Biochemist: The target is a DUF190 domain-containing protein from an unclassified Streptomyces.

Target sequence: MRGYDTLAARLTVHLDASALWNHRPAYVELVHRAHRAGLVGASVFQGVAGFGAGDPKPAKGPCAVVMVDEEPRLRSFLSAVADVLGGTSAVAVLDRVRIHSPHVDE

Starting binder: SNLFIVVNVLLVNKKGKEIPGIIFLNPDKVSSDEHAFEIADIYVALKLKENPEFQQDEDKVELKYEILH

Predicted starting complex, target first:
């Protein structure tokens, strides 16, 4: 048996990049809350424009905030940000991921 | 003052589709620059897996990492 596989969880929050929380971008609020909660990190990816290939301005439209961490920590985080998710009509998806790593933890 | 370690990402396929991204890492959870890039690679791999037009051909994807302290 190899110890290179690590099971983790992934929380993906889908929202509009223009969504606001307290007059600031909501995705920024999520990133700061993830930091305060002690999560390892968060990625922000902006999707392709929501109306297809003809739109030259993708400054608005879908974005995804992705956090990879241990499942209990992400479940606790999800509860802690329920206000932001509800206030911005964000959609959160929690699933399990298998991570292949050459480094083996003890 | 370093609130985050930041890794900028640009995924570009052969059709010219671009997916920009920013990975924010907690400095308290990252032990080195190499560790930061290893974590960033996890987020990139997951994003590529979500996007079929990027799934196979590494010569279709351009990654640019930058650590800002």
């Amino acid at each position: 048996m190899r110890g290179y596989d690590t099971l983790a969880a992934r929380l993906t929050v889908h929202l509009d990049a223009s969504a606001l929380w307290n007059h600031r971008p909501a995705y920024v609020e999520l990133v700061h809350r993830a930091h305060r909660a002690g999560l390892v990190g968060a990625s922000v990816f902006q999707g392709v424009a929501g109306f297809g290939a003809g739109d030259p301005k993708p400054a608005k439209g879908p974005c995804a905030v992705v956090m990879v961490d241990e499942e209990p920590r992400l479940r606790s985080f999800l509860s802690a940000v329920a206000d932001v998710l509800g206030g911005t009509s964000a959609v959160a998806v929690l699933d399990r991921v298998r991570i292949h790593s050459p480094h083996v933890d003890e | 003052s370093n609130l985050f370690i930041v890794v900028n990402v640009l995924l570009v396929n052969k059709k010219g589709k671009e997916i920009p991204g920013i990975i924010f890492l907690n400095p308290d959870k990252v032990s080195s620059d190499e560790h930061a890039f290893e974590i960033a690679d996890i987020y990139v791999a997951l994003k590529l897996k979500e996007n079929p037009e990027f799934q196979q051909d590494e010569d279709k994807v351009e990654l640019k990492y930058e650590i800002l302290h």

Structural biologist: However plausible they look, all the structures and binding effects here are computed, not measured.

Biochemist: The first candidate carries Gly21Ser and Ile23Val. What do the original residues touch?

Structural biologist: In the binder's second strand, Gly21 grazes target Val44 and Phe45, while Ile23 rests against target Ser43. The candidate ranks far worse, with no reliable placement on the target. Serine may crowd a tight spot, or valine may cover too little.

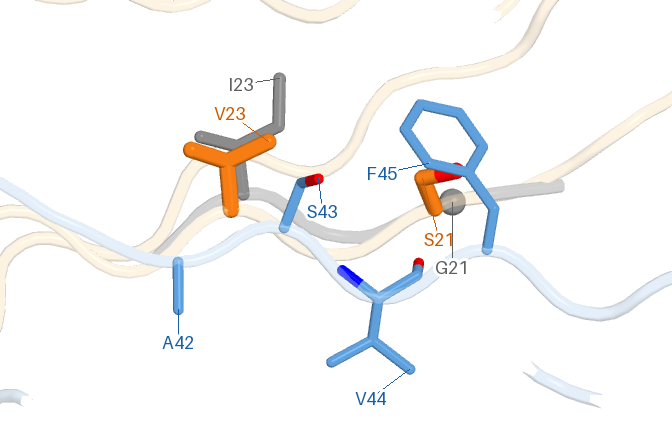
Gly21Ser and Ile23Val laid onto the earlier pose near target Ser43, Val44 and Phe45, with old side chains gray, new ones orange and target residues blue. Each close-up shows one of several predicted models, with close polar atoms joined by dashes; the discussion ignores those that don't recur across predictions.

Biochemist: What about Phe4Trp with Val9Phe?

Structural biologist: Both lie in the binder's first strand. Phe4 nestles against Val31, His32 and His35 on a target helix, and Val9 brushes target Phe45. This ranks far worse than the start, and its docking is uncertain. Either larger ring could be too bulky.

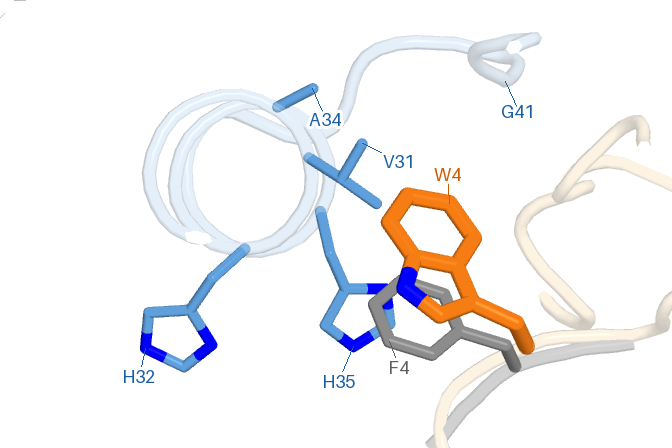
Phe4Trp beside target Val31, His32 and His35.

Biochemist: And Pro20Phe with Phe24Met?

Structural biologist: In the second strand, Pro20 skims target Phe45 and Gln46. Phe24 covers target Val31 and Val44 and pairs its backbone with target Ala42. The pair ranks far worse, leaving no dependable pose. Losing either proline's rigidity or the flat aromatic ring may unsettle this strand.

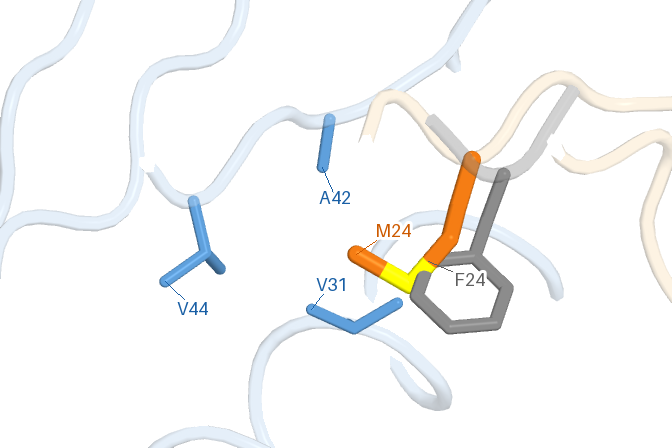
Phe24Met among target Val31, Ala42 and Val44.

Biochemist: How does Ala45Ser fare alone?

Structural biologist: Ala45, in the binder's helix, makes no lasting target contact. The mutation ranks worse. Serine makes none either, and binder Lys29 loses touch with target Gly38. Serine's weaker helix preference might contribute.

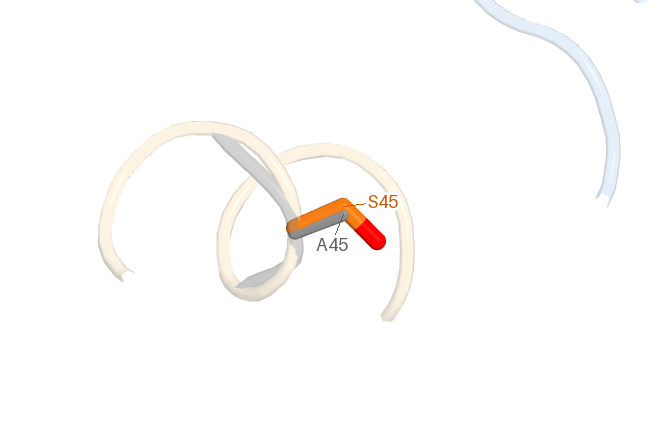
Ala45Ser, with no target residue near enough to draw.

Biochemist: What happens with Pro27Leu?

Structural biologist: Pro27 sits in a binder loop, just reaching target His35. Leucine ranks worse and has no persistent target contact. Perhaps proline helps hold the loop's shape.

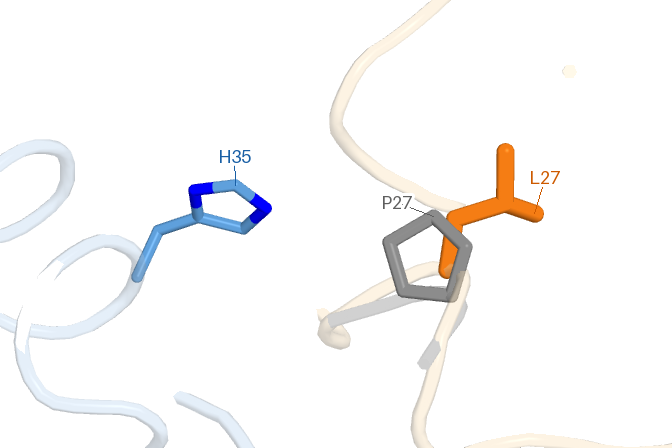
Pro27Leu near target His35.

Biochemist: And Lys17Arg?

Structural biologist: Lys17, in the second strand, has no regular partner on the target. The ranking is essentially unchanged, so the start remains the running best. Arginine keeps the charge and likewise finds no partner.

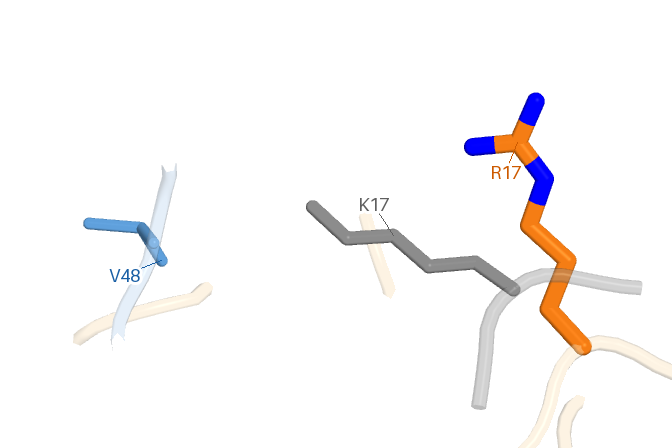
Lys17Arg near target Val48.

Biochemist: Next, Ile22Thr with Glu34Lys?

Structural biologist: Ile22, in the second strand, forms a backbone hydrogen bond with target Val44, while Glu34, in the helix, stays clear of the target. Together they rank better and become the running best. Thr22 keeps the bond, and threonine's branched shape suits strands. Lys34 gains no contact. Meanwhile binder Asn26 loses its hydrogen bond to the backbone of target Leu39, and binder Lys29 leaves target Gly38. The contacts don't explain the gain, and neither mutation can take the credit alone.

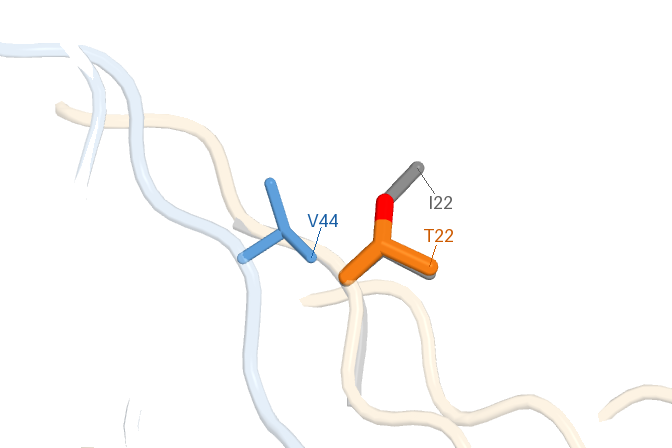
Ile22Thr beside target Val44.

Biochemist: On that background, what do Lys17Glu, Ala45Ser and Gln55Glu do?

Structural biologist: Lys17 now lightly touches target Phe51, while Ala45 and the loop residue Gln55 have no stable target contacts. The trio ranks better, and all three are carried forward. None of the new side chains holds onto the target, so the reason is unclear. Ala45Ser ranks worse alone in the starting binder, so it may just be a passenger.

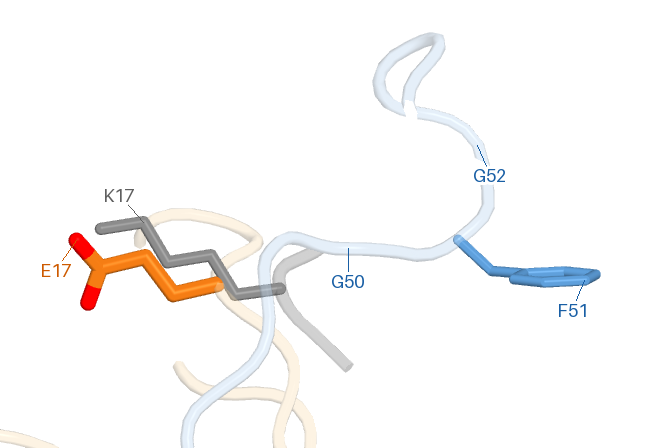
Lys17Glu near target Gly50, Phe51 and Gly52.

Biochemist: What about Ile23Glu with Tyr43Lys?

Structural biologist: Ile23 lies against target Ser43. Tyr43 reaches from the binder's helix to target Ala42, Ser43, Val66, Met67 and Val68, and hydrogen-bonds to the backbone of target Gly41 and Val68. The result ranks far worse than the running best, with no trustworthy pose. Burying charges against this largely nonpolar surface is probably costly.

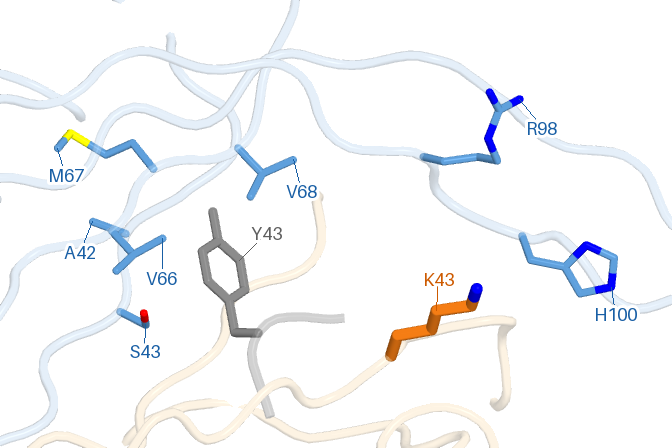
Tyr43Lys laid onto the earlier pose near target Ala42, Ser43, Val66, Met67 and Val68.

Biochemist: And if Tyr43Lys comes with Lys47Arg?

Structural biologist: Tyr43 occupies that same site, and Lys47, a helical turn along, leans on target Phe45. This also ranks far worse and cannot be placed with confidence. The shared loss of tyrosine is the likeliest cause, though neither candidate isolates it.

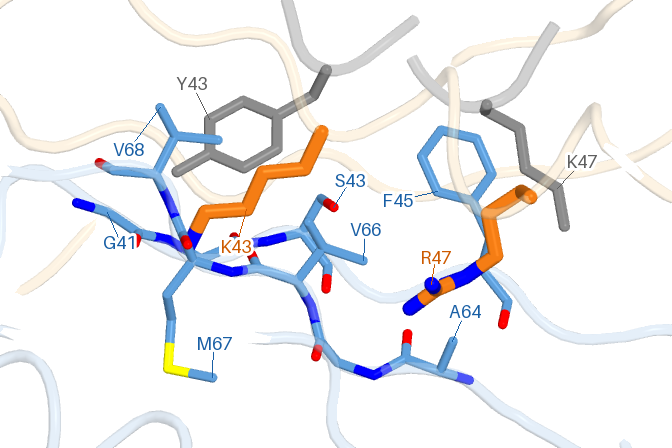
Tyr43Lys and Lys47Arg laid onto the earlier pose near target Ser43, Phe45, Val66 and Val68.

Biochemist: How about Leu3Met with Tyr43Leu?

Structural biologist: Leu3, in the first strand, lies against target His35 and hydrogen-bonds to it through the backbone, while Tyr43 bridges two target strands. The candidate ranks far worse. The pose shifts, Met3 only grazes His35, and Leu43 retains just target Ser43 and Val68, without the hydrogen bonds. A nonpolar side chain may not suffice without tyrosine's reach and hydroxyl, although Leu3Met could share the blame.

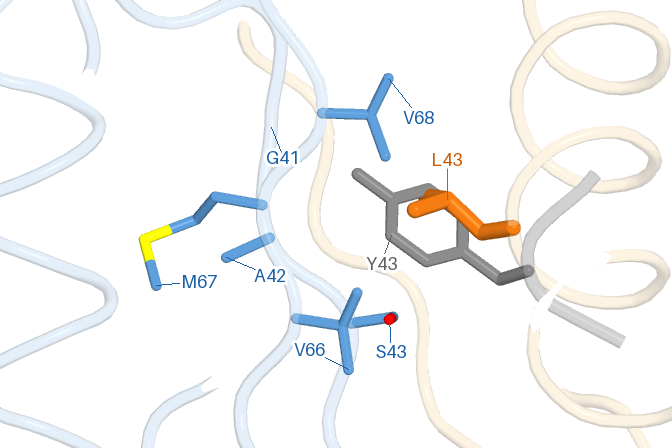
Tyr43Leu beside target Ser43, Val66 and Val68.

Biochemist: What does Lys29Glu do?

Structural biologist: Lys29, in a binder loop, touches target Val40 and sits near the similarly charged target Arg73. Reversing its charge ranks worse. Glu29 keeps the Val40 contact but forms no salt bridge with Arg73. Removing an apparent repulsion isn't enough, and the contacts don't account for the drop.

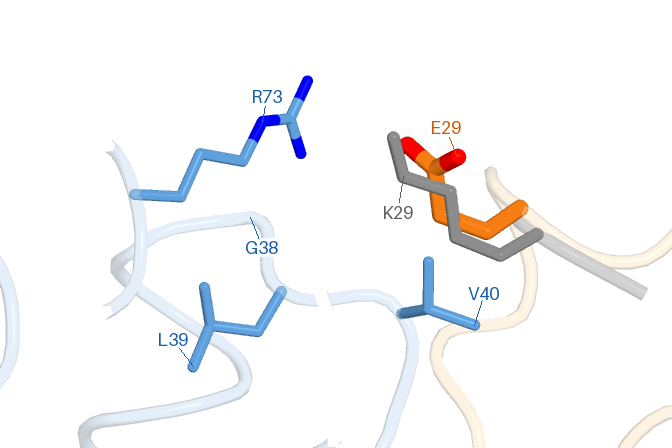
Lys29Glu near target Val40 and Arg73.

Biochemist: And Tyr43Asp with Glu50Asn?

Structural biologist: Tyr43 supplies its packing and hydrogen bonds, and Glu50, further along the helix, forms a salt bridge with target Arg10. This ranks far worse, and no credible pose emerges. Aspartate is short and charged, and neutral asparagine cannot form the salt bridge, so both may hurt.

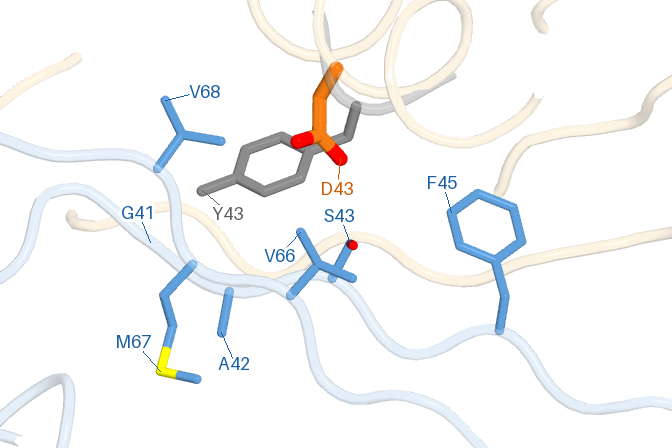
Tyr43Asp laid onto the earlier pose near target Gly41, Ser43, Val66 and Val68.

Biochemist: What of Phe24Leu with Glu50Asp?

Structural biologist: Phe24 spans target Val31 and Val44, and Glu50 pairs with target Arg10. These conservative mutations rank far worse. Asp50 keeps the salt bridge. Leu24 keeps Val31 and the backbone bond to target Ala42, but loses Val44. That suggests the ring fills this space best, though the shorter acid could also matter.

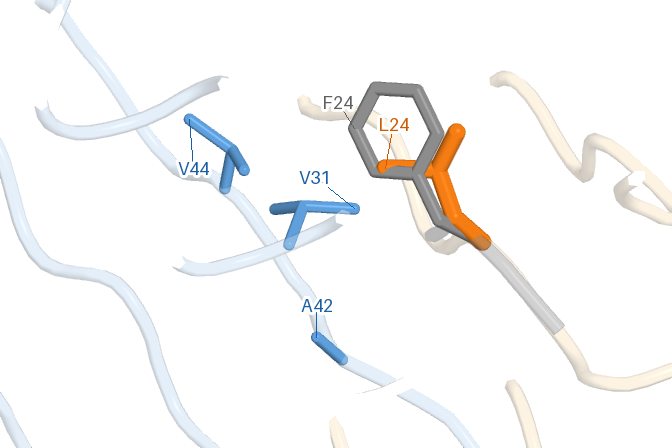
Phe24Leu among target Val31, Ala42 and Val44.

Biochemist: Now Leu3Ser, Ile23Tyr and Lys29Glu together?

Structural biologist: Leu3 contacts target His35, Ile23 target Ser43, and Lys29 target Val40. The combination ranks far worse. The binder adopts a different pose, with Ser3 off the target, Tyr23 against target Val93, and Glu29 against target Thr88 and Ser89. Tyrosine may be too large for the original fit, but the effects can't be separated.

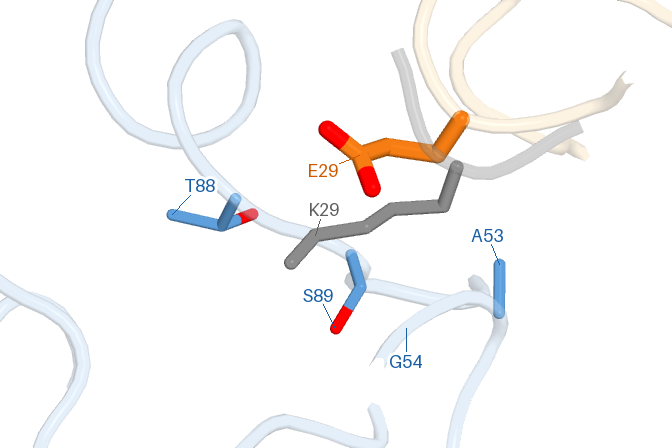
Lys29Glu near target Thr88 and Ser89, with the old binder laid onto the new pose.

Biochemist: What happens with Glu62Lys?

Structural biologist: Glu62, in the binder's third strand, has no sustained target contact. This mutation ranks far better and becomes the running best. Lys62 doesn't engage the target either, but binder Leu11 now meets target Phe45, binder Glu17 meets target Val48, and binder Glu18 pairs its backbone with target Ala49. Binder Leu3 loses its packing against target His35, and binder Leu46 its contact with target Arg10. The effect looks indirect: altered charge within the binder may help its strands settle further along the target.

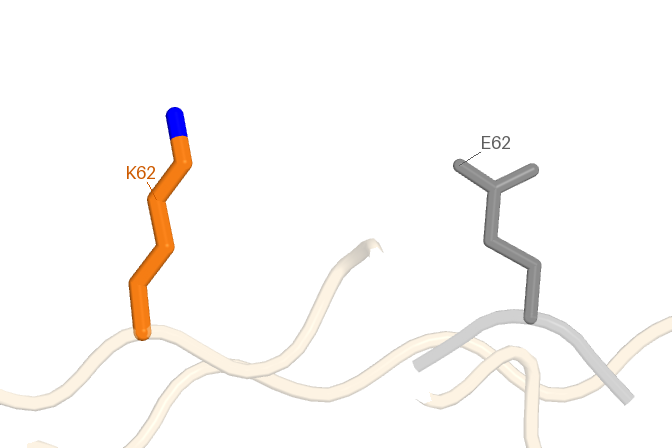
Glu62Lys, with the old binder laid onto the new pose and no target residue near enough to draw.

Biochemist: Which design is best overall?

Structural biologist: That one, carrying Lys17Glu, Ile22Thr, Glu34Lys, Ala45Ser, Gln55Glu and Glu62Lys. It ranks far better than the start, and its interface is confidently predicted.

Final binder: SNLFIVVNVLLVNKKGEEIPGTIFLNPDKVSSDKHAFEIADIYVSLKLKENPEFEQDEDKVKLKYEILH

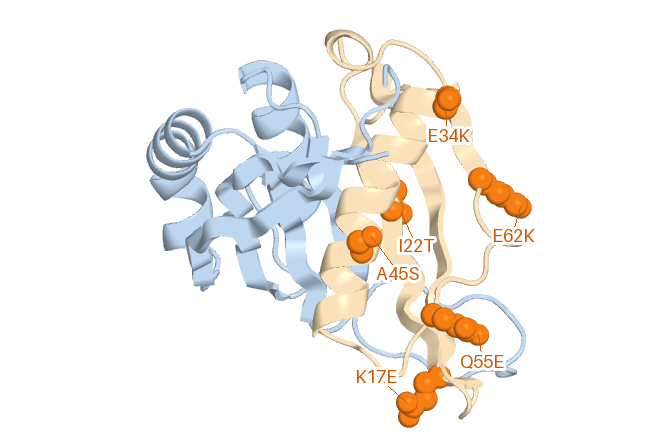
The final complex, with the target pale blue, the binder pale orange and side chains that differ from the start as orange spheres.

Biochemist: So what does this target want from a binder?

Structural biologist: The predictions favor a strand running along target residues 40 to 49, held by backbone hydrogen bonds from binder Glu18, Pro20, Thr22, Phe24 and Asn26. Around it, they favor phenylalanine at binder positions 4 and 24 to cover target Val31 and its neighbors, and tyrosine at 43 to combine broad packing with hydrogen bonds. Nonpolar binder residues 9, 11 and 19 cover target Phe45, Leu68 adds contact with the target helix, and the acid at 50 pairs with target Arg10.

They also favor keeping binder Pro27 and Lys29, and placing lysine at 62, away from the interface. The things to avoid appear to be charged or smaller replacements for Tyr43, resizing the phenylalanines, and disturbing Gly21 or Ile23, though those warnings all rest on combined mutations.